# Side-chain replacements in a nanobody against a DUF2097 protein

The site on this DUF2097 domain-containing protein from Methanobacteriaceae poses a mixed chemical problem. Its β-strands expose hydrophobic side chains and an open backbone edge, while acidic residues lie on the strands and on a nearby helix. A binder must cover the nonpolar surface without leaving the polar groups short of partners.

Target sequence: MEKILKMDCDEAISYVKDNVNDYDYLELSYNRVFTPGEVISVETDHLKGKDVCNVMIQVKGDTVRNTILIDLEEVKDDLIEMRHVPKDKEEGILIEIERCEI

Starting nanobody (VHH): EVQLVESGGGLVQAGGSLRLSCAASGRTSSIIVVGWFRQAPGKERTFVARITLSSGNTYYADSVKGRFTISRDNAKNTVYLQMNSLKPEDTAIYYCAAFVREVKALLVAYWGQGTQVTVSS

Structure prediction before any mutation:
Amino acid sequence: MEKILKMDCDEAISYVKDNVNDYDYLELSYNRVFTPGEVISVETDHLKGKDVCNVMIQVKGDTVRNTILIDLEEVKDDLIEMRHVPKDKEEGILIEIERCEI
Amino acid sequence: EVQLVESGGGLVQAGGSLRLSCAASGRTSSIIVVGWFRQAPGKERTFVARITLSSGNTYYADSVKGRFTISRDNAKNTVYLQMNSLKPEDTAIYYCAAFVREVKALLVAYWGQGTQVTVSS
Repeated sequence: MEKILKMDCDEAISYVKDNVNDYDYLELSYNRVFTPGEVISVETDHLKGKDVCNVMIQVKGDTVRNTILIDLEEVKDDLIEMRHVPKDKEEGILIEIERCEI
Repeated sequence: EVQLVESGGGLVQAGGSLRLSCAASGRTSSIIVVGWFRQAPGKERTFVARITLSSGNTYYADSVKGRFTISRDNAKNTVYLQMNSLKPEDTAIYYCAAFVREVKALLVAYWGQGTQVTVSS
């Protein structure tokens, strides 16, 4: 049984920064884009006055274009849902993302 | 379309150094990030290092931090991986990947053919 969390867009970014590790499974849903796969890296930075949260995902089952990189800060207004399965767990965490309070 | 050609692989003794090159052609202005990945026999392709072309910011896998350096020459559309203090476990086919924006915030990889690196003990 999956745990369900509700949070806003800034909390969702913080969740990824604090809880998502290499080899975890992560699904991101934003603006009709769906990216299910294994996390390769999470990189956070503060560049030119902007926060960056780059997530690299190896998309499962895709033999071509099977690795993607997404800056979550760029899409945080459009994020609607994430699903995170830590590599050492069987059950995931479904994250429903509420209106972003930019 | 983006095309990538890796070069610089070869056989080297443990403790030695190699420098890999990734030369890009085609729609090179659309490339945002270039990364290096490697695949050892019987294993999945794993991340090594990446660089953001506009800023020069870099990120490394823990297994290579302090030994490998990724760099760029934007005028030549080429990215380099300097590999120092090589170990037998670094033996792999090394691939470069160009990450190109497909839709808002989503970068998708285009892959080179790979270059073999073999580190003998």

Residues are numbered sequentially along each chain, without an antibody numbering scheme. Nothing here is measured experimentally: all structures and effects on binding come from a model.

In the starting complex, the binder's CDR3 pairs with the target strand at T67 and L69 and reaches the helix at E74 and D78. CDR2 faces target S41 and E43, while framework residues F37 and F47 cover target M56. Each variant is made from, and compared with, the current lead, initially the starting design. Replacements are always in the binder.

## Y59P+L107I

Y59 in CDR2 rests on target S41 and E43 and hydrogen-bonds to the V42 backbone. L107 in CDR3 lies against target L69 and pairs with its backbone. The variant is predicted to destabilize the complex greatly and is discarded. No reliable binding geometry emerges. Proline removes an aromatic ring and a backbone NH, and isoleucine branches close to the paired backbone, so either could be responsible.

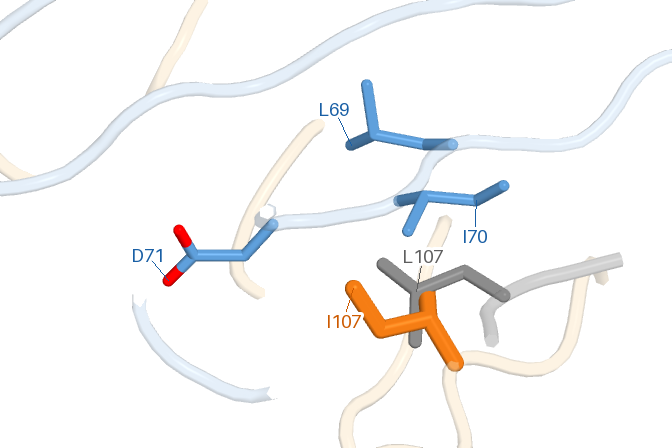
L107I near target L69, I70 and D71, with the old side chain gray, the new one orange and target residues blue. These views use one predicted model apiece and draw its polar contacts as dashes; a bond that most other predictions lack is treated as absent in the text.

## A105G

A105 in CDR3 touches E74 on the target helix. Glycine here is predicted to stabilize the complex, and the variant becomes the current lead. G105 makes backbone hydrogen bonds to the target's D71 main chain and to E74, although binder N57 loses contact with target L47. Removing the methyl group probably lets the loop approach more closely or bend more favorably.

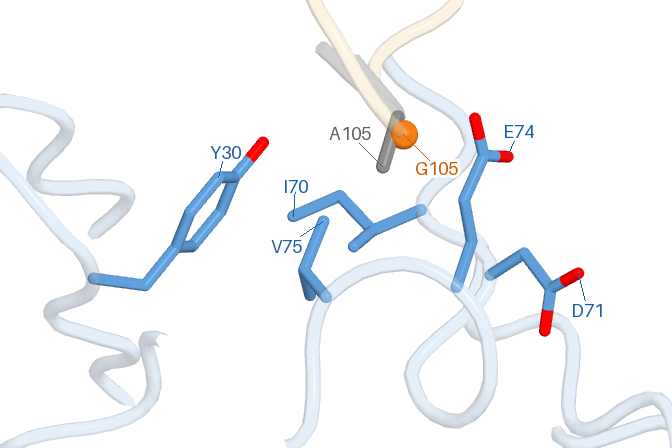
A105G with target Y30, D71 and E74.

## K104H

K104 in CDR3 forms salt bridges with target D77 and D78, lies along E74 and hydrogen-bonds through its backbone to Y30. The replacement is predicted to destabilize the complex, so lysine stays. H104 keeps the Y30 and E74 contacts, and binder W111 now touches target T67, but the salt bridges disappear. Histidine, shorter and mostly neutral, seems poorly matched to this acidic helix.

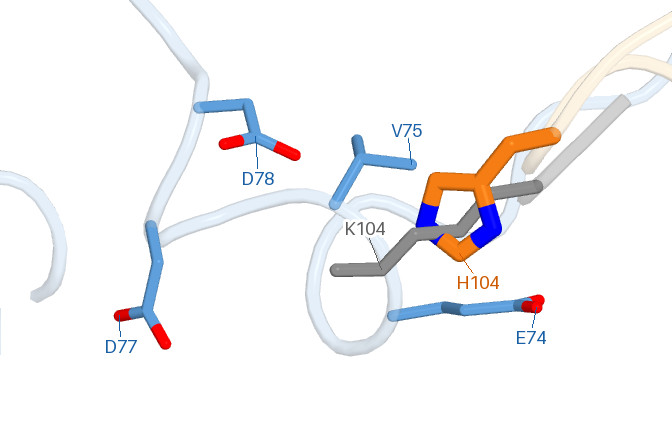
K104H beside target E74, D77 and D78.

## K104H+V108Q

The replacement of K104, the partner of target D77 and D78, recurs with one at V108, a CDR3 residue that only grazes target R65, T67 and I68. Together they are predicted to destabilize the complex severely and are dropped. The model finds no dependable pose. Because K104H alone is milder, V108Q appears to add the damage, perhaps because valine supports the strand shape of CDR3.

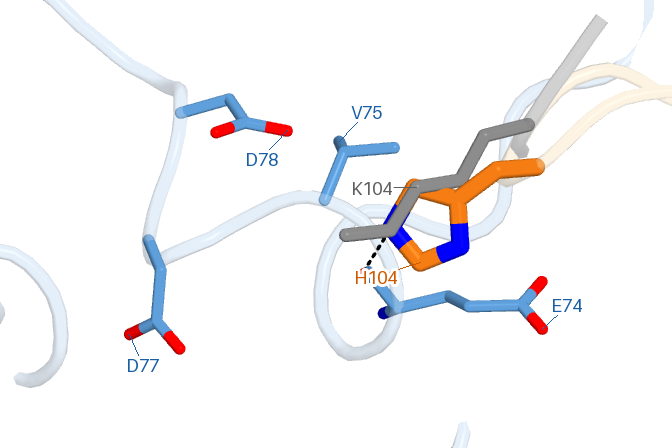
K104H facing target E74, V75, D77 and D78.

## G105S+A109V

G105 hydrogen-bonds to target D71 and E74, while A109, further along CDR3, sits against target T67 and pairs with its backbone. A large destabilization is predicted, and the current lead stands. The binder's placement becomes uncertain. Both replacements add bulk where the main chains meet, which may obstruct pairing, but their effects cannot be separated.

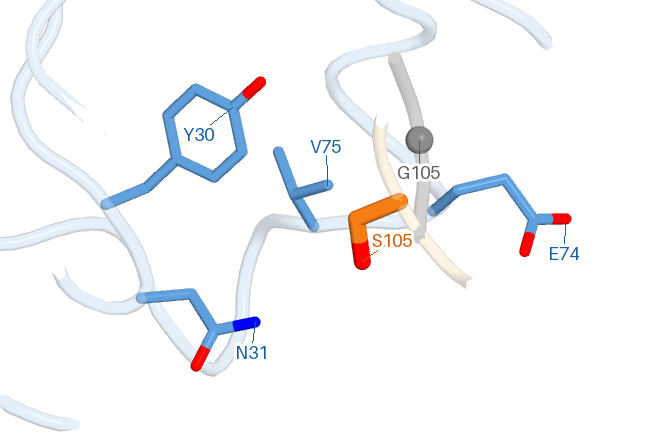
G105S near target Y30, N31 and E74.

## N57S+Y59H+E102V+K104R

In CDR2, N57 hydrogen-bonds to target D45 and Y59 touches target S41. In CDR3, E102 has no persistent partner, and K104 bridges to target D77 and D78. This combination is predicted to stabilize the complex and becomes the current lead.

S57 preserves the D45 bond, H59 touches and hydrogen-bonds to target E43, and V102 remains out of steady contact. R104 keeps the salt bridges, adding contact with target V75 and a hydrogen bond to the E74 backbone. Arginine's broad guanidinium group plausibly suits the helix, and losing E102 may ease repulsion from an acidic target, though no single replacement can be credited.

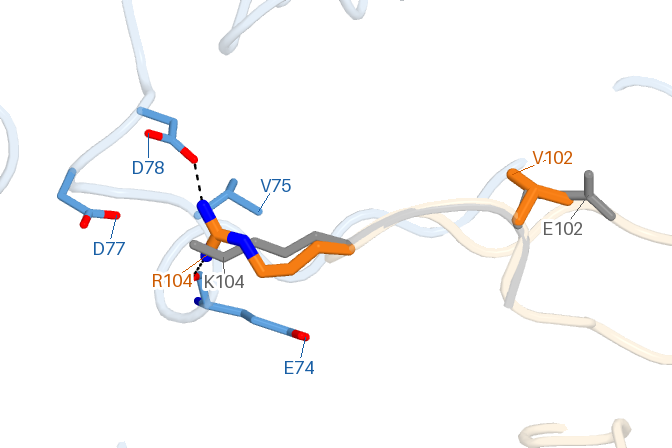
K104R and E102V with target E74, V75, D77 and D78.

## L106V+L107F

These CDR3 leucines cover the target strand, L106 at I68 and I70 and L107 at L69. The pair of replacements is predicted to stabilize the complex and is carried forward.

V106 touches target Y30 instead, while F107 retains both the packing and the backbone bond at L69. Elsewhere, binder I32 gains target L69, F37 gains target I40, and H59 bonds to target D22. Binder F37 and F47 leave target M56, and R50 leaves L69. The benefit may come from this broader resettling of the interface.

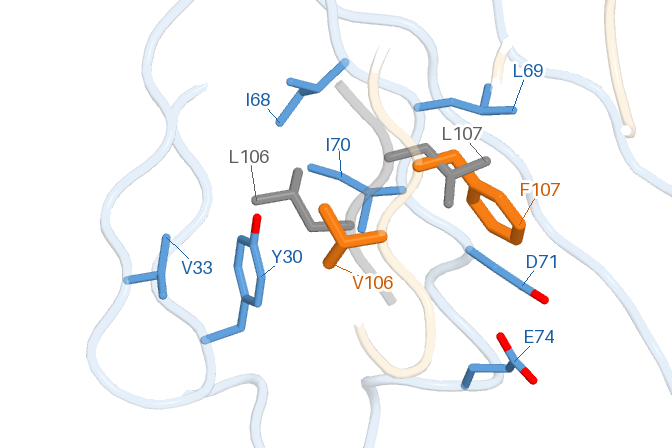
L106V and L107F among target Y30, I68, L69 and I70.

## I32S+R101D+G105E+V106L

I32 in CDR1 touches target L69. In CDR3, R101 forms a salt bridge with target E74, G105 bonds to target D71 and E74, and V106 meets target Y30. The variant is predicted to destabilize the complex strongly and is set aside. It yields no credible pose. Introducing carboxylates near E74 while removing its cationic partner is a likely cause, although the other replacements may contribute.

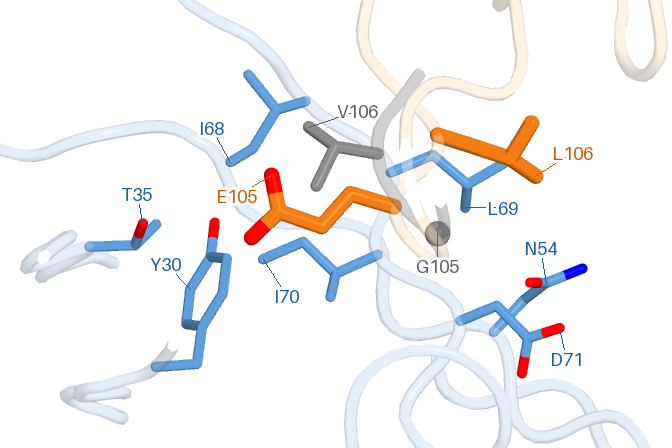
G105E and V106L near target Y30, I70 and D71, with the variant superposed on the earlier design's pose.

## H59Y+F107L

H59 touches target S41 and hydrogen-bonds to D22 and the I40 backbone, while F107 covers target L69. Restoring both starting residues is predicted to destabilize the complex, and the current lead is kept.

Y59 rests on target E43 without histidine's hydrogen bonds, whereas L107 preserves the L69 contacts. Binder F37 and F47 return to target M56, but F37 loses target I40 and T67, and I32 loses L69. Binder E44 also approaches the like-charged target E38. The lost bonds and this repulsion may both matter.

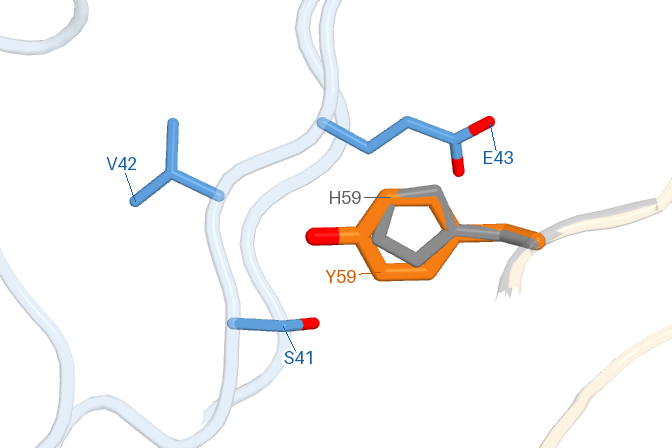
H59Y beside target S41, V42 and E43, with the old binder superposed on the new pose.

## R50H+F99V

R50 in CDR2 forms a salt bridge with target E43 and touches M56. F99 in CDR3 spans target M56, T67 and L69. The two smaller side chains are predicted to stabilize the complex, giving a new current lead.

H50 hydrogen-bonds to target S41 and still touches M56, while V99 touches only L69. Binder V33 shifts from target L69 to M56, and framework D62 now touches and hydrogen-bonds to target Y23. Less central bulk may let the surfaces settle together, offsetting the lost salt bridge.

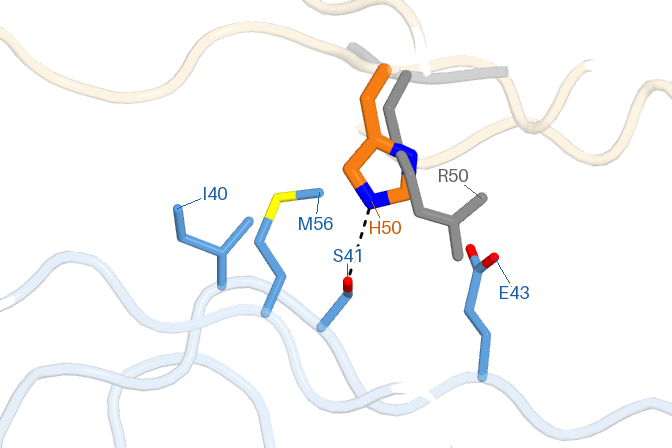
R50H with target I40, S41, E43 and M56.

## R101H

R101 pairs its charge with target E74. Histidine at this position is predicted to destabilize the complex greatly, so arginine remains. No trustworthy pose is obtained. As the only replacement, it suggests that a long, positive side chain is important for anchoring CDR3 at E74.

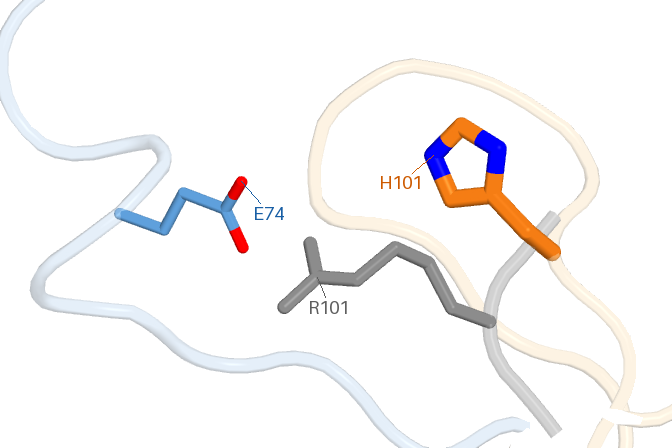
R101H opposite target E74.

## F107L+V108Q

F107 engages both the side chain and backbone of target L69, while V108 brushes target T67 and I68. The prediction is a severe destabilization, and neither replacement is kept. The binder has no well-defined placement. Earlier designs do bind in the model with L107, so suspicion again falls on Q108, though its effect is not isolated.

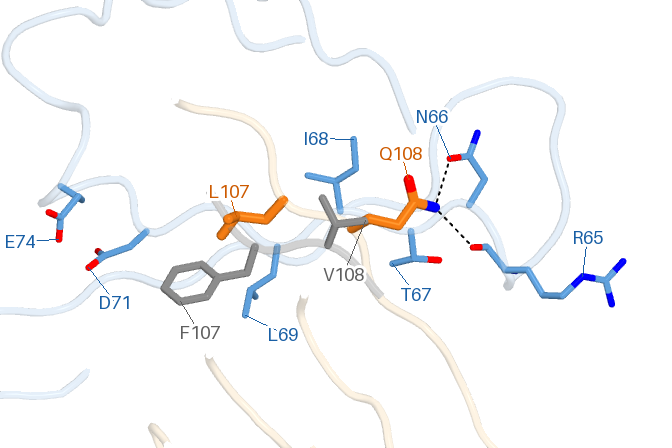
F107L and V108Q along target T67, I68 and L69.

## V33I+S57N

V33 in CDR1 rests on target M56, and S57 has only slight contact with target E43. Predicted stability is essentially unchanged, and the current lead stays. I33 still touches M56, and N57 finds no lasting partner. Binder I32 loses target L69 and T52 loses its hydrogen bond to target E43, yet the contacts do not explain why this costs so little.

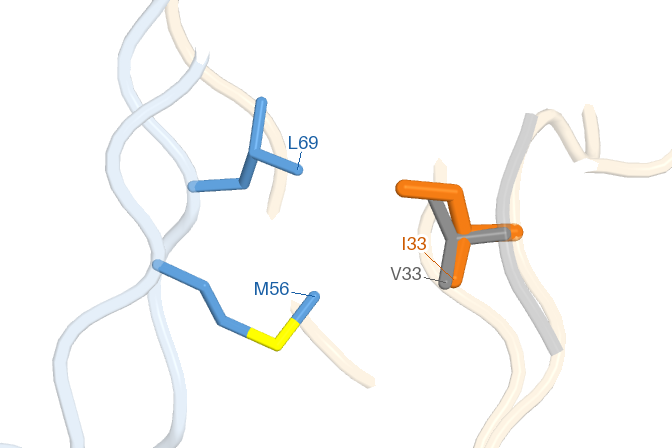
V33I next to target M56 and L69.

## F107V

F107 lies over target L69, where the main chains pair. Valine is predicted to destabilize the complex sharply and is not adopted. The model cannot place the binder reliably. Leucine and phenylalanine both support a pose, whereas valine here and isoleucine in an earlier pair do not, suggesting that this position needs a sizable hydrophobic side chain without β-branching.

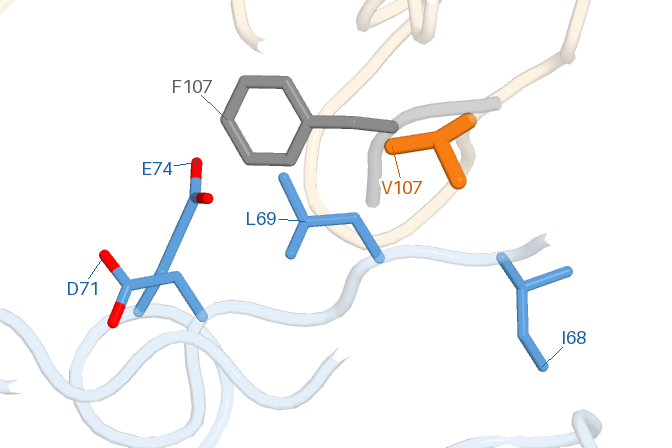
F107V with target I68, L69 and D71.

## S57E+H59N+F107R+V108Q

S57 skims target E43, and H59 bonds to target D22 and I40. F107 covers target L69, and V108 lightly touches target T67 and I68. This set is predicted to destabilize the complex greatly and is abandoned. No convincing pose remains. Possible causes include an acid near E43, a charge against nonpolar L69, and the recurring Q108.

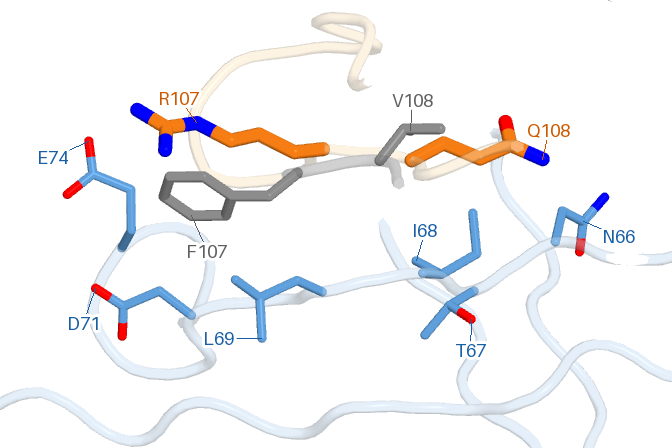
F107R and V108Q facing target T67, I68 and L69.

## H59F+V106W

H59 lies on target S41 and bonds to D22 and the I40 backbone, while V106 touches target Y30. A large loss of complex stability is predicted, leaving the current lead in place. The pose is unresolved. Phenylalanine cannot make histidine's side-chain hydrogen bonds, but tyrosine also lacks them here and still permits a pose, so crowding by tryptophan may contribute.

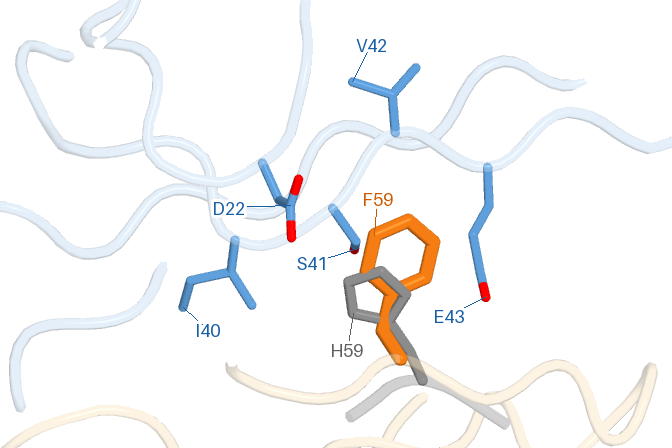
H59F near target D22, I40 and S41.

## S57T+H59Y+V99F+F107L

S57 scarcely reaches target E43, H59 bonds to target D22 and I40, and V99 and F107 both touch target L69. The variant is predicted to destabilize the complex greatly and is not retained.

A pose persists, with T57 lacking a steady partner, Y59 on target E43, L107 on L69, and F99 spanning M56, T67 and L69. Binder H50 switches from target S41 to E43, and V33 and I32 lose target M56 and L69, respectively. Binder F37 gains M56 and V106 gains target I70, evidently without compensating. The three reversions probably undo the improved fit.

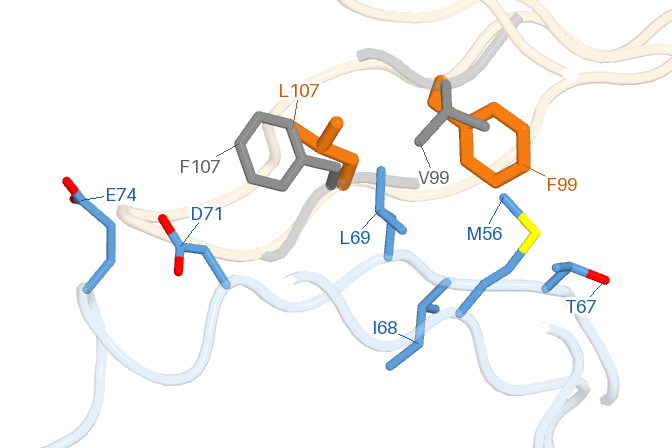
F107L and V99F over target M56, T67 and L69.

## The overall lead

The best design is the one reached with R50H+F99V. It carries R50H+N57S+Y59H+F99V+E102V+K104R+A105G+L106V+L107F and is predicted to form a far more stable complex than the starting nanobody, with a confidently modelled interface.

Final sequence: EVQLVESGGGLVQAGGSLRLSCAASGRTSSIIVVGWFRQAPGKERTFVAHITLSSGSTHYADSVKGRFTISRDNAKNTVYLQMNSLKPEDTAIYYCAAVVRVVRGVFVAYWGQGTQVTVSS

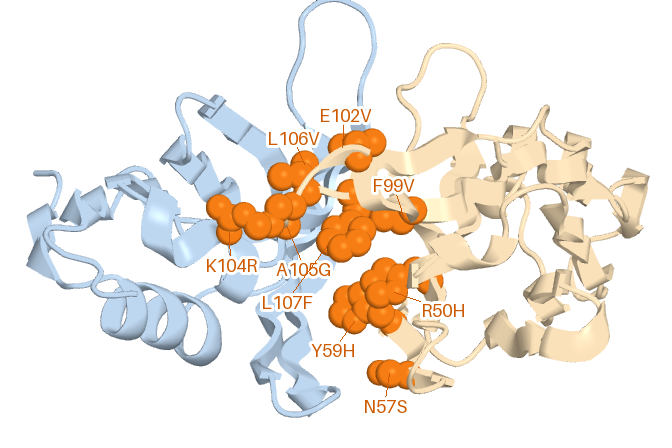
The whole final complex, with the target pale blue, the binder pale orange and side chains that differ from the start as orange spheres.

## What the predictions favor

The predictions favor a CDR3 that pairs with the target backbone through binder positions 105, 107 and 109. Glycine suits 105, and a large hydrophobic residue without β-branching, such as phenylalanine, suits 107 over target L69. Long cationic side chains at binder 101 and 104 complement target E74, D77 and D78.

Across the sheet, the favored combination has compact hydrophobic residues at binder 99 and 106, with histidines at 50 and 59 bonding to target S41, D22 and I40. These arrive in groups, so their individual contributions remain uncertain. Binder I32, V33, F37 and F47 cover the target's nonpolar L69, M56 and I40.

The clearest replacements to avoid are histidine at binder 101 or 104 and valine at 107. Evidence from combined replacements also argues against glutamine at 108, acids facing the helix, and added bulk at 105 or 109, where the main chains meet.